Engineer: The target is YjcQ protein from Cyanophyceae: MSIPTNERRDDIIYFLLNKVKHSEEPQNIEYFRQDFDGKIVEKDEVLKHLEYVMEKGYLKGEMMDGARASQQGDEAPFAVCKNAEITQEGLNVLRTDFFKV

The starting antibody Fv is: VH: EVQLVESGGALVQPGRSLRLSCAASGFTFSSTAMHWVRQAPGKGLEWVSGINTSGSLTGYADSVKGRFTISRDNAKNSLYLQVNSLRAEDTALYYCVKLGGLRVNGDDKIISFQYWGQGTLVTVSS VL: DIVMTQFPLSLPVTPGEPASISCRSSQSLLLGKGYYYLDWYLQKPGQSPQLLIYLASNRASGVPDRFSGSGSGTDFTLKISRVEAEDVGVYYCMQDYDAFTFGQGTRLEIK

Co-folded model of the target and the binder:
């Protein structure tokens, strides 16, 4: 619902979940451009997909815009997820739809 | 009934290329990640490569990275492995493998290499 | 890379006797809500591998009750309570905690 199917990018979903797949406790996670393995991504895409994985119940936490408030011209994150924790549903998605995990 | 049928294996000289194919049926291919696993003669199993449902994500074992390319054609229910710059150590039976997408009473899905083809043999010999 | 080590590599067994195969991972396979991402496969002579056990202890569909899996952390065991002739083949453990790595295999043979 939060992302039309034609705008949904499986690679973005993978990288959002994969960064936290081995975490044993909630942790604050920052998502930077390099977290997407050289894929061409936009900040708004990352934020929309982060909202999507949280709505689907794949990831718990509190989403924050990585924001202009952090810094300008330096490597600022696209997004922050505070107290991020991958769910069992998120782990299952990584195994059925996104191979290798 | 899930069926996976590999083809394209052959006897080739080192440095040559082959294209391996896997024809899939009995499930919704476009909704399923797919993998290649190989087995050298008299040896154990080695995961080679995998691809997600859309083809937007691929992965490779270090031993084949840069030489092998996995791809899929969802309209043809087909999985491919382009194997380039073949070496003697690539000699193996190559299996097409599907994960199981099981649902158990709304509980966690069970995801394992549940379905295997018969394999297609690649022999690299000078 | 997670290394999977099986022992023994060869296991001759008298029919009707129990068998036990061990698998050790180079790191813990615990993930999520207490699941261990460890599978067991059997490759019978001349056949493709078949799934026996997933998530360390769950039998796949059609697998007889005489097969059981157990273990935690880095140490896992496949047990066959009473070996039958059709159990002959090579048994592989596999981790899918991070990517996929197989053990070397254990060849089970009838004496």
């Amino acid at each position: 619902m939060s992302i039309p199917t034609n705008e949904r990018r499986d690679d973005i979903i993978y990288f959002l979940l994969n960064k936290v797949k081995h975490s044993e406790e909630p942790q604050n996670i920052e998502y930077f451009r390099q977290d997407f393995d050289g894929k061409i991504v936009e900040k708004d895409e990352v934020l929309k997909h982060l909202e999507y994985v949280m709505e689907k119940g794949y990831l718990k936490g509190e989403m924050m815009d990585g924001a202009r408030a952090s810094q300008q011209g330096d490597e600022a994150p696209f997004a922050v997820c505070k107290n991020a924790e991958i769910t069992q549903e998120g782990l299952n998605v990584l195994r059925t739809d996104f191979f290798k995990v | 009934e899930v069926q996976l049928v590999e083809s394209g294996g052959a006897l080739v000289q080192p440095g040559r290329s082959l294209r391996l194919s896997c024809a899939a049926s009995g499930f919704t291919f476009s909704s399923t990640a797919m993998h290649w696993v190989r087995q050298a003669p008299g040896k154990g199993l080695e995961w080679v490569s995998g691809i997600n449902t859309s083809g937007s994500l691929t992965g490779y074992a270090d031993s084949v990275k840069g030489r092998f390319t996995i791809s899929r054609d969802n309209a043809k229910n087909s999985l491919y492995l382009q194997v380039n710059s073949l070496r003697a150590e690539d000699t193996a039976l190559y299996y097409c493998v599907k994960l199981g997408g099981l649902r158990v009473n709304g509980d966690d899905k069970i995801i394992s290499f549940q379905y295997w083809g018969q394999g297609t043999l690649v022999t690299v010999s000078s | 890379d997670i290394v999977m080590t099986q022992f023994p590599l060869s296991l001759p067994v008298t029919p009707g006797e129990p068998a036990s195969i061990s698998c050790r991972s180079s790191q813990s396979l615990l993930l999520g809500k207490g699941y261990y991402y460890l599978d067991w496969y059997l490759q019978k002579p001349g056949q493709s591998p078949q799934l026996l056990i997933y998530l360390a202890s769950n039998r796949a569909s059609g697998v007889p009750d005489r097969f059981s899996g157990s273990g935690s952390g880095t140490d896992f065991t496949l047990k066959i309570s009473r070996v039958e002739a059709e159990d002959v083949g090579v048994y592989y453990c596999m981790q899918d905690y991070d990517a996929f790595t197989f053990g070397q295999g254990t060849r089970l043979e009838i004496k």

Where does it sit?

Analyst: HC Leu57 lies against the target's Asp11, Tyr14, Phe15 and Phe98, while LC loops reach Lys21, His22, Gln88 and Arg95. Antibody residues carry HC or LC, numbered sequentially along each chain; unlabelled residues are the target's. All structures and binding effects here are computed, not measured, and may be mistaken.

Engineer: Before I order HC N52S, HC K109P and LC F100Y together, do they hurt binding?

Analyst: No, they are predicted to help, and this variant becomes the incumbent. The smaller HC Ser52 keeps asparagine's contact with Phe98, HC Ala33 joins it, and HC Ser54 gains a hydrogen bond to Asp10. HC Pro109 and LC Tyr100 only graze the target. No mutation can be credited individually.

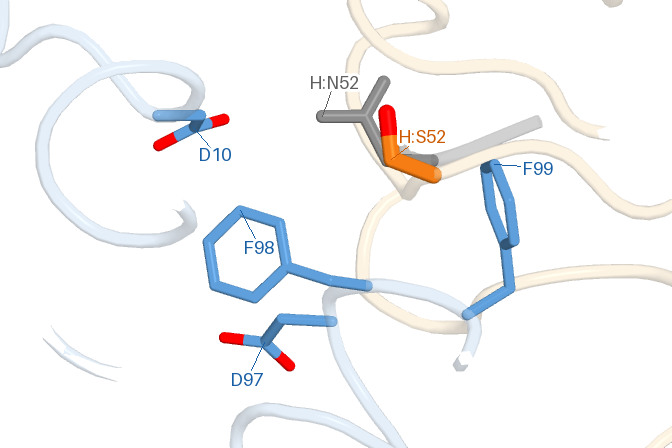
HC N52S near Asp10, Asp97, Phe98 and Phe99, with the old side chain gray, the new orange and target residues blue. In every panel, a dashed line is a polar contact in that particular model; the text goes by what most predictions agree on, which may be fewer bonds.

Engineer: For my report, what is the expected effect of HC G50N?

Analyst: Expected to diminish binding sharply. HC Gly50 just brushes Phe99, and asparagine leaves no reliable pose. There is probably no room for its side chain.

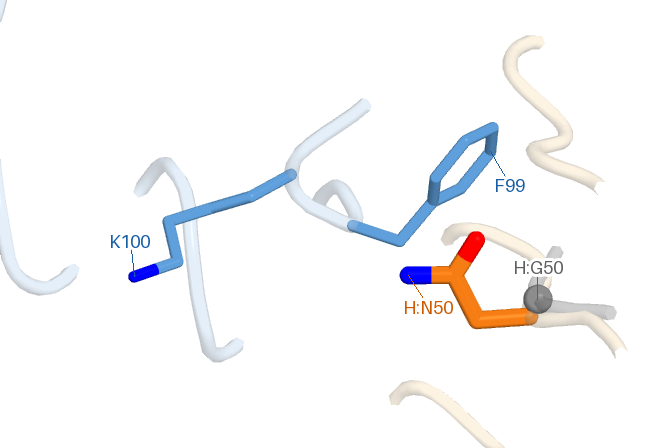
HC G50N laid onto the earlier pose, beside Phe99 and Lys100.

Engineer: With HC L99F, is binding tightened or loosened?

Analyst: Tightened, by the look of the prediction, so we keep it. Both side chains rest against Arg95, but an aromatic face may suit its guanidinium group better. LC Ala99 also gains a backbone hydrogen bond to Lys100, while LC Tyr97 loses one.

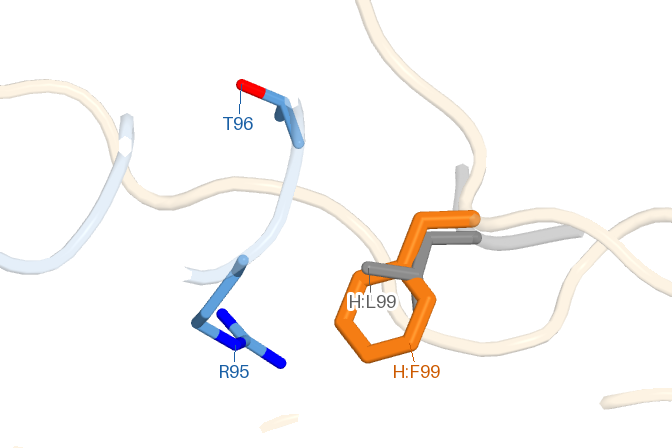
HC L99F with Arg95 and Thr96.

Engineer: Does HC S56T hurt?

Analyst: No, it is essentially neutral in the prediction, so serine stays. Either residue only skims Asp10, Asp11 and Lys39, leaving the extra methyl little to do.

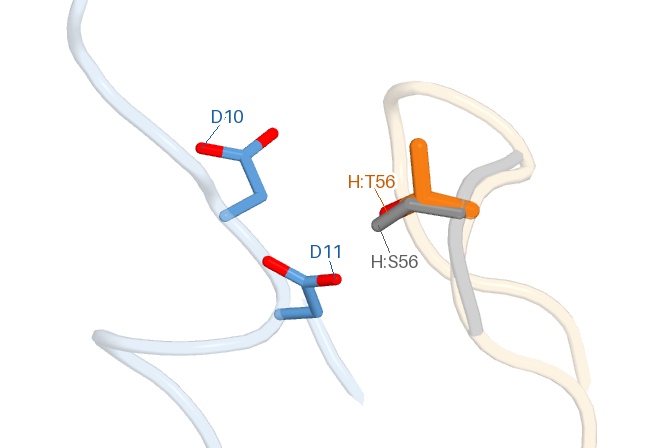
HC S56T near Asp10 and Asp11.

Engineer: What should I expect from HC G50D, HC V104A and LC Y35S?

Analyst: Much weaker predicted binding, with no dependable pose. HC Val104 has no steady contact to lose, whereas LC Tyr35 lies against Gln88. Given the asparagine result, I suspect crowding at HC 50, though this variant cannot isolate it.

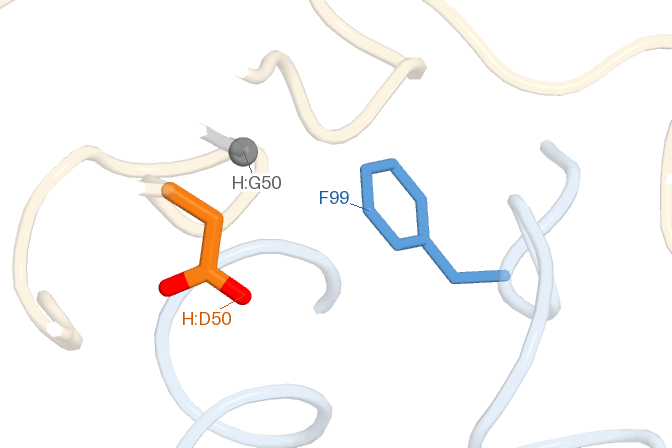
HC G50D beside Phe99.

Engineer: Does HC S52R tighten or loosen binding?

Analyst: It loosens it greatly, in the model. Arginine forms a salt bridge with Asp10, but serine's contact with Phe98 goes, as do the contacts of HC Ala33 with Phe98 and HC Thr53 with Asp97. The long side chain seems to disrupt a close fit that the new charge pair cannot replace.

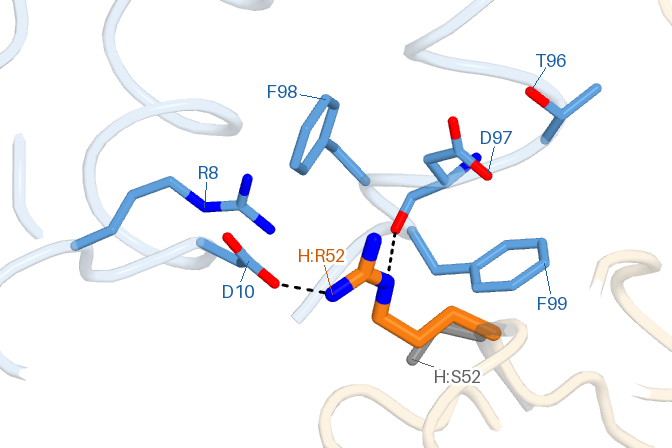
HC S52R among Arg8, Asp10 and Thr96 through Phe99, with the old binder laid onto the new pose.

Engineer: Before HC A33Y goes on the order sheet, does it hurt?

Analyst: Yes, predicted binding suffers badly. HC Ala33 makes a backbone hydrogen bond to Thr96 and nestles against Asp97 and Phe98. Tyrosine yields no credible pose, probably because its ring cannot fit where the backbones approach so closely.

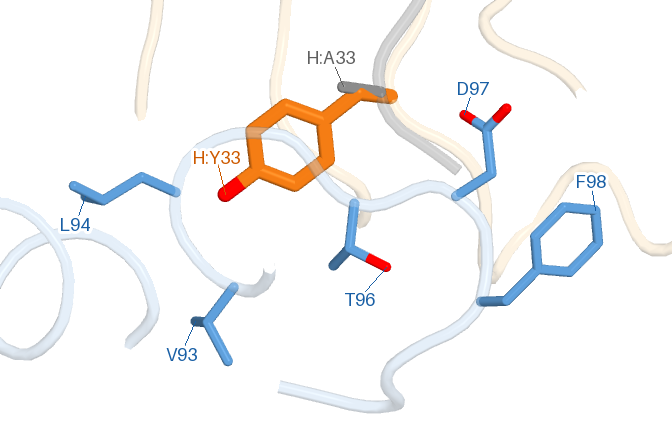
HC A33Y with Val93, Leu94, Thr96, Asp97 and Phe98.

Engineer: What is the expected effect of HC T53K, HC G59V and LC Y37E?

Analyst: Expected to enhance binding, and all are carried forward. HC Lys53 retains threonine's backbone hydrogen bond to Asp97 and adds a salt bridge to it. HC Val59 covers Phe99 and Val101, where glycine hardly reached Phe99. LC Glu37 trades tyrosine's Gln88 hydrogen bond and Arg95 packing for salt bridges to Arg95 and Lys100. Each looks complementary, but their shares cannot be separated.

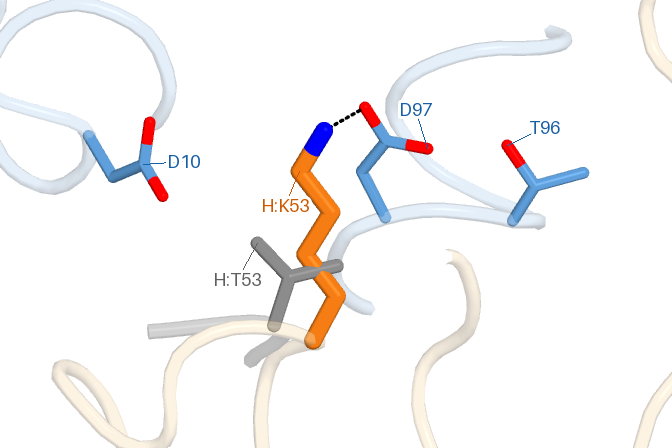
HC T53K with Asp10, Thr96 and Asp97.

Engineer: With HC S52V, HC R103Y and LC D96E, is binding tighter or looser?

Analyst: Far looser, as modelled, and the pose shifts. HC Arg103 lies along Asn92, Val93 and Thr96, hydrogen-bonding to Thr96 and pairing with Asp97; uncharged tyrosine keeps only the Thr96 packing. HC Val52 meets Val101 instead of Phe98. LC Glu96 adds salt bridges to Arg95 and Lys100, apparently too little compensation.

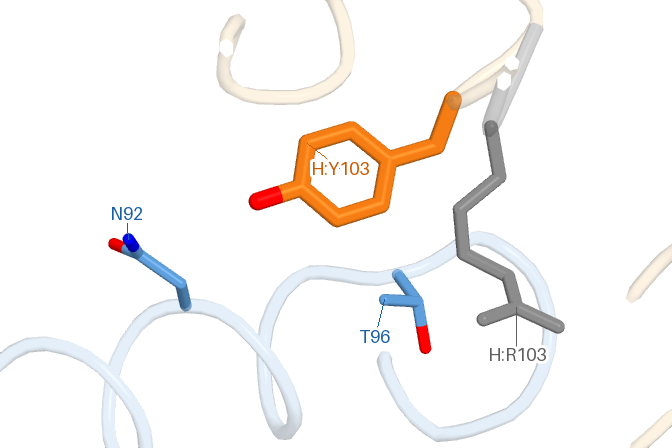
HC R103Y near Asn92 and Thr96, with the old binder laid onto the new pose.

Engineer: Would LC D98E hurt binding?

Analyst: No, it is predicted to be about neutral, and the incumbent stands. Both acids pair with Lys21 and lean on His22. Glutamate also reaches Val101, without evident benefit.

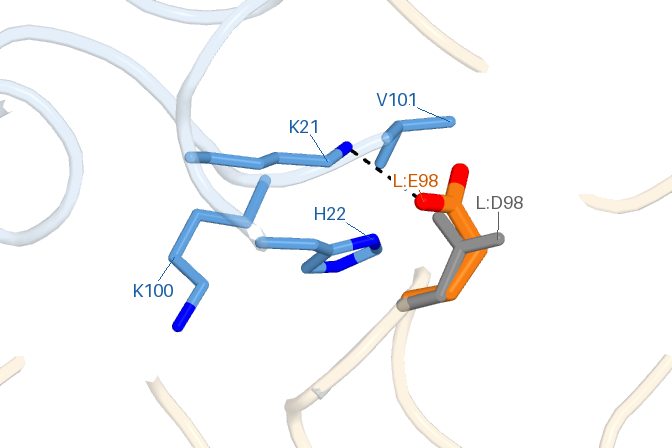
LC D98E with Lys21, His22, Lys100 and Val101.

Engineer: What should I report for HC S56T on the current incumbent?

Analyst: Expected to have no real effect here either. Threonine, like serine, remains at the fringe of Asp10, Asp11 and Lys39, and is not adopted.

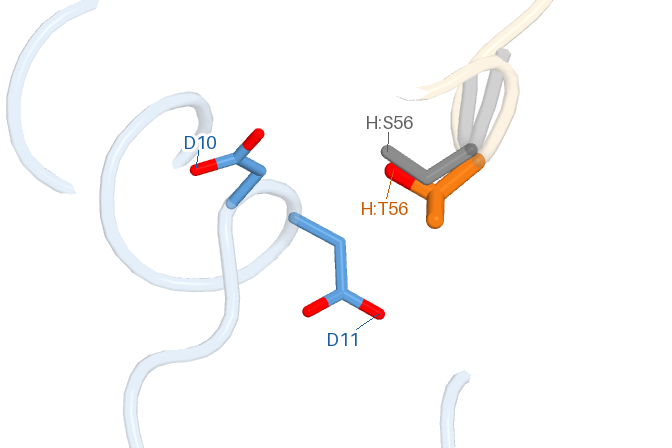
HC S56T beside Asp10 and Asp11.

Engineer: Do HC I51D, LC E37W and LC Y97N tighten or loosen it?

Analyst: They loosen it severely in the prediction, leaving no trustworthy pose. Tryptophan removes the acid that pairs with Arg95 and Lys100, and asparagine removes the ring against His22. HC Ile51 scarcely meets Phe99, but a charge there might unsettle its loop. Any of these could be responsible.

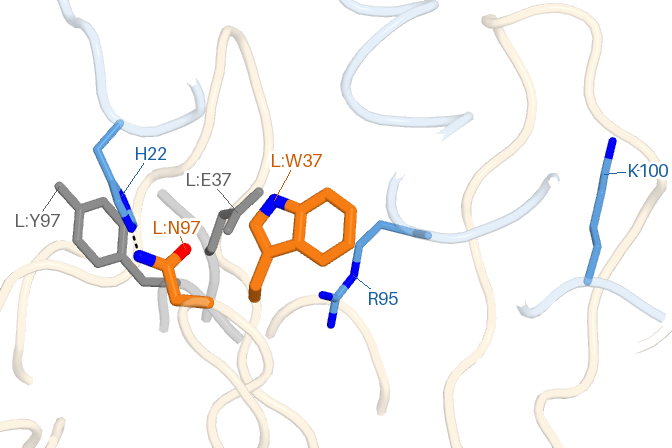
LC Y97N and LC E37W with His22, Arg95 and Lys100.

Engineer: Before I order HC K53S, LC Y97L and LC A99R, does binding suffer?

Analyst: Yes, heavily, according to the model, and the pose moves. HC Ser53 loses lysine's bonds to Asp97 and touches Phe98 instead. LC Leu97 still meets His22, but its backbone bond switches from there to Lys21. LC Arg99 loses alanine's backbone bond to Lys100, perhaps through charge repulsion. The blame cannot be apportioned.

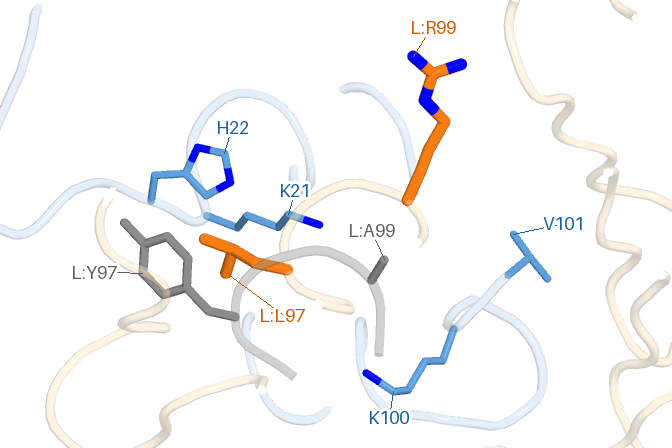
LC Y97L and LC A99R with Lys21, His22, Lys100 and Val101.

Engineer: What is the expected effect of LC Y35S alone?

Analyst: Little expected change, so tyrosine stays. In this incumbent it only brushes Gln88, and serine makes no steady contact. The HC CDR3 backbone exchanges bonds to Asn92 for one to Glu89. The ring appears dispensable here, which fits my earlier suspicion of HC G50D.

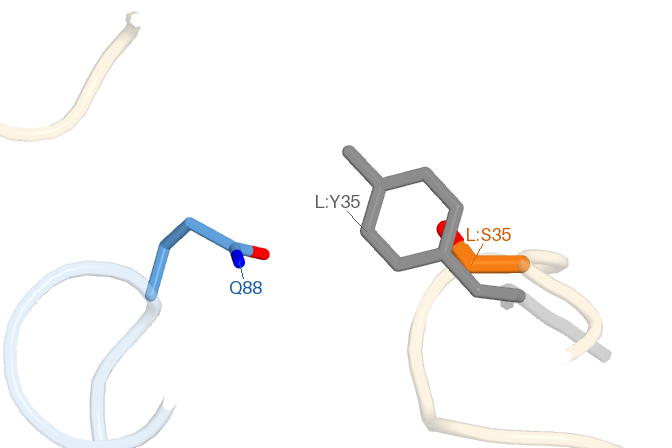
LC Y35S beside Gln88.

Engineer: With HC P109G, LC K33D and LC D96I, is binding tightened or loosened?

Analyst: Greatly loosened, by the look of the model. LC Lys33 pairs with Glu85 and bonds to Ile86's backbone; aspartate goes instead to Gln88, Leu91 and Arg95. LC Ile96 loses the backbone bond to Lys100, while HC 109 stays marginal. The pose shifts and HC hydrogen bonds to Thr96 and Asp97 break. Charge reversal beside Glu85 may contribute, but it is not isolated.

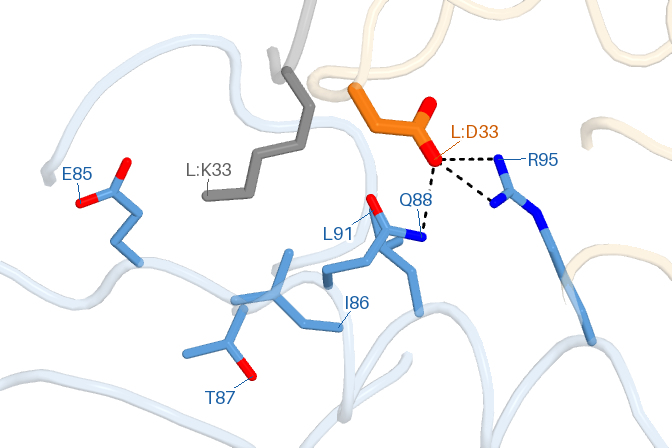
LC K33D with Glu85 through Gln88, Leu91 and Arg95.

Engineer: Which design is best overall?

Analyst: The incumbent carrying HC N52S, T53K, G59V, L99F and K109P, with LC Y37E and F100Y. It has a confidently modelled interface and far better predicted binding than the start: VH: EVQLVESGGALVQPGRSLRLSCAASGFTFSSTAMHWVRQAPGKGLEWVSGISKSGSLTVYADSVKGRFTISRDNAKNSLYLQVNSLRAEDTALYYCVKFGGLRVNGDDPIISFQYWGQGTLVTVSS VL: DIVMTQFPLSLPVTPGEPASISCRSSQSLLLGKGYYELDWYLQKPGQSPQLLIYLASNRASGVPDRFSGSGSGTDFTLKISRVEAEDVGVYYCMQDYDAYTFGQGTRLEIK

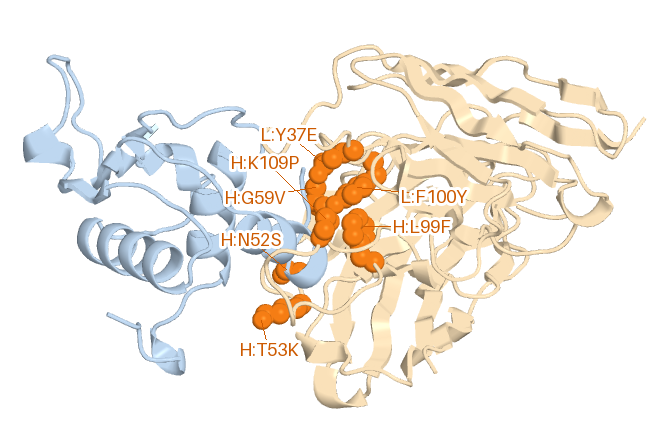
The whole final complex, with the target pale blue, the binder pale orange and side chains that differ from the start as orange spheres.

Engineer: What does this target want from a binder?

Analyst: The predictions favor a close fit along Arg95 to Val101, with backbone hydrogen bonds from HC Ala33, HC Lys53 and LC Ala99. They favor small residues at HC 33, 50 and 52, hydrophobic ones at HC 57 and 59 over the target's phenylalanines, and an aromatic at HC 99 against Arg95.

The favored design also matches charges: HC Lys53 and HC Arg103 to Asp97, LC Lys33 to Glu85, LC Glu37 to Arg95 and Lys100, and either acid at LC 98 to Lys21. Most of that evidence comes from combined mutations. HC 56 and LC 35 tolerate the substitutions tried. Avoid bulk at the tight HC positions, and avoid new salt bridges that cost the fit around Thr96, Asp97 and Phe98.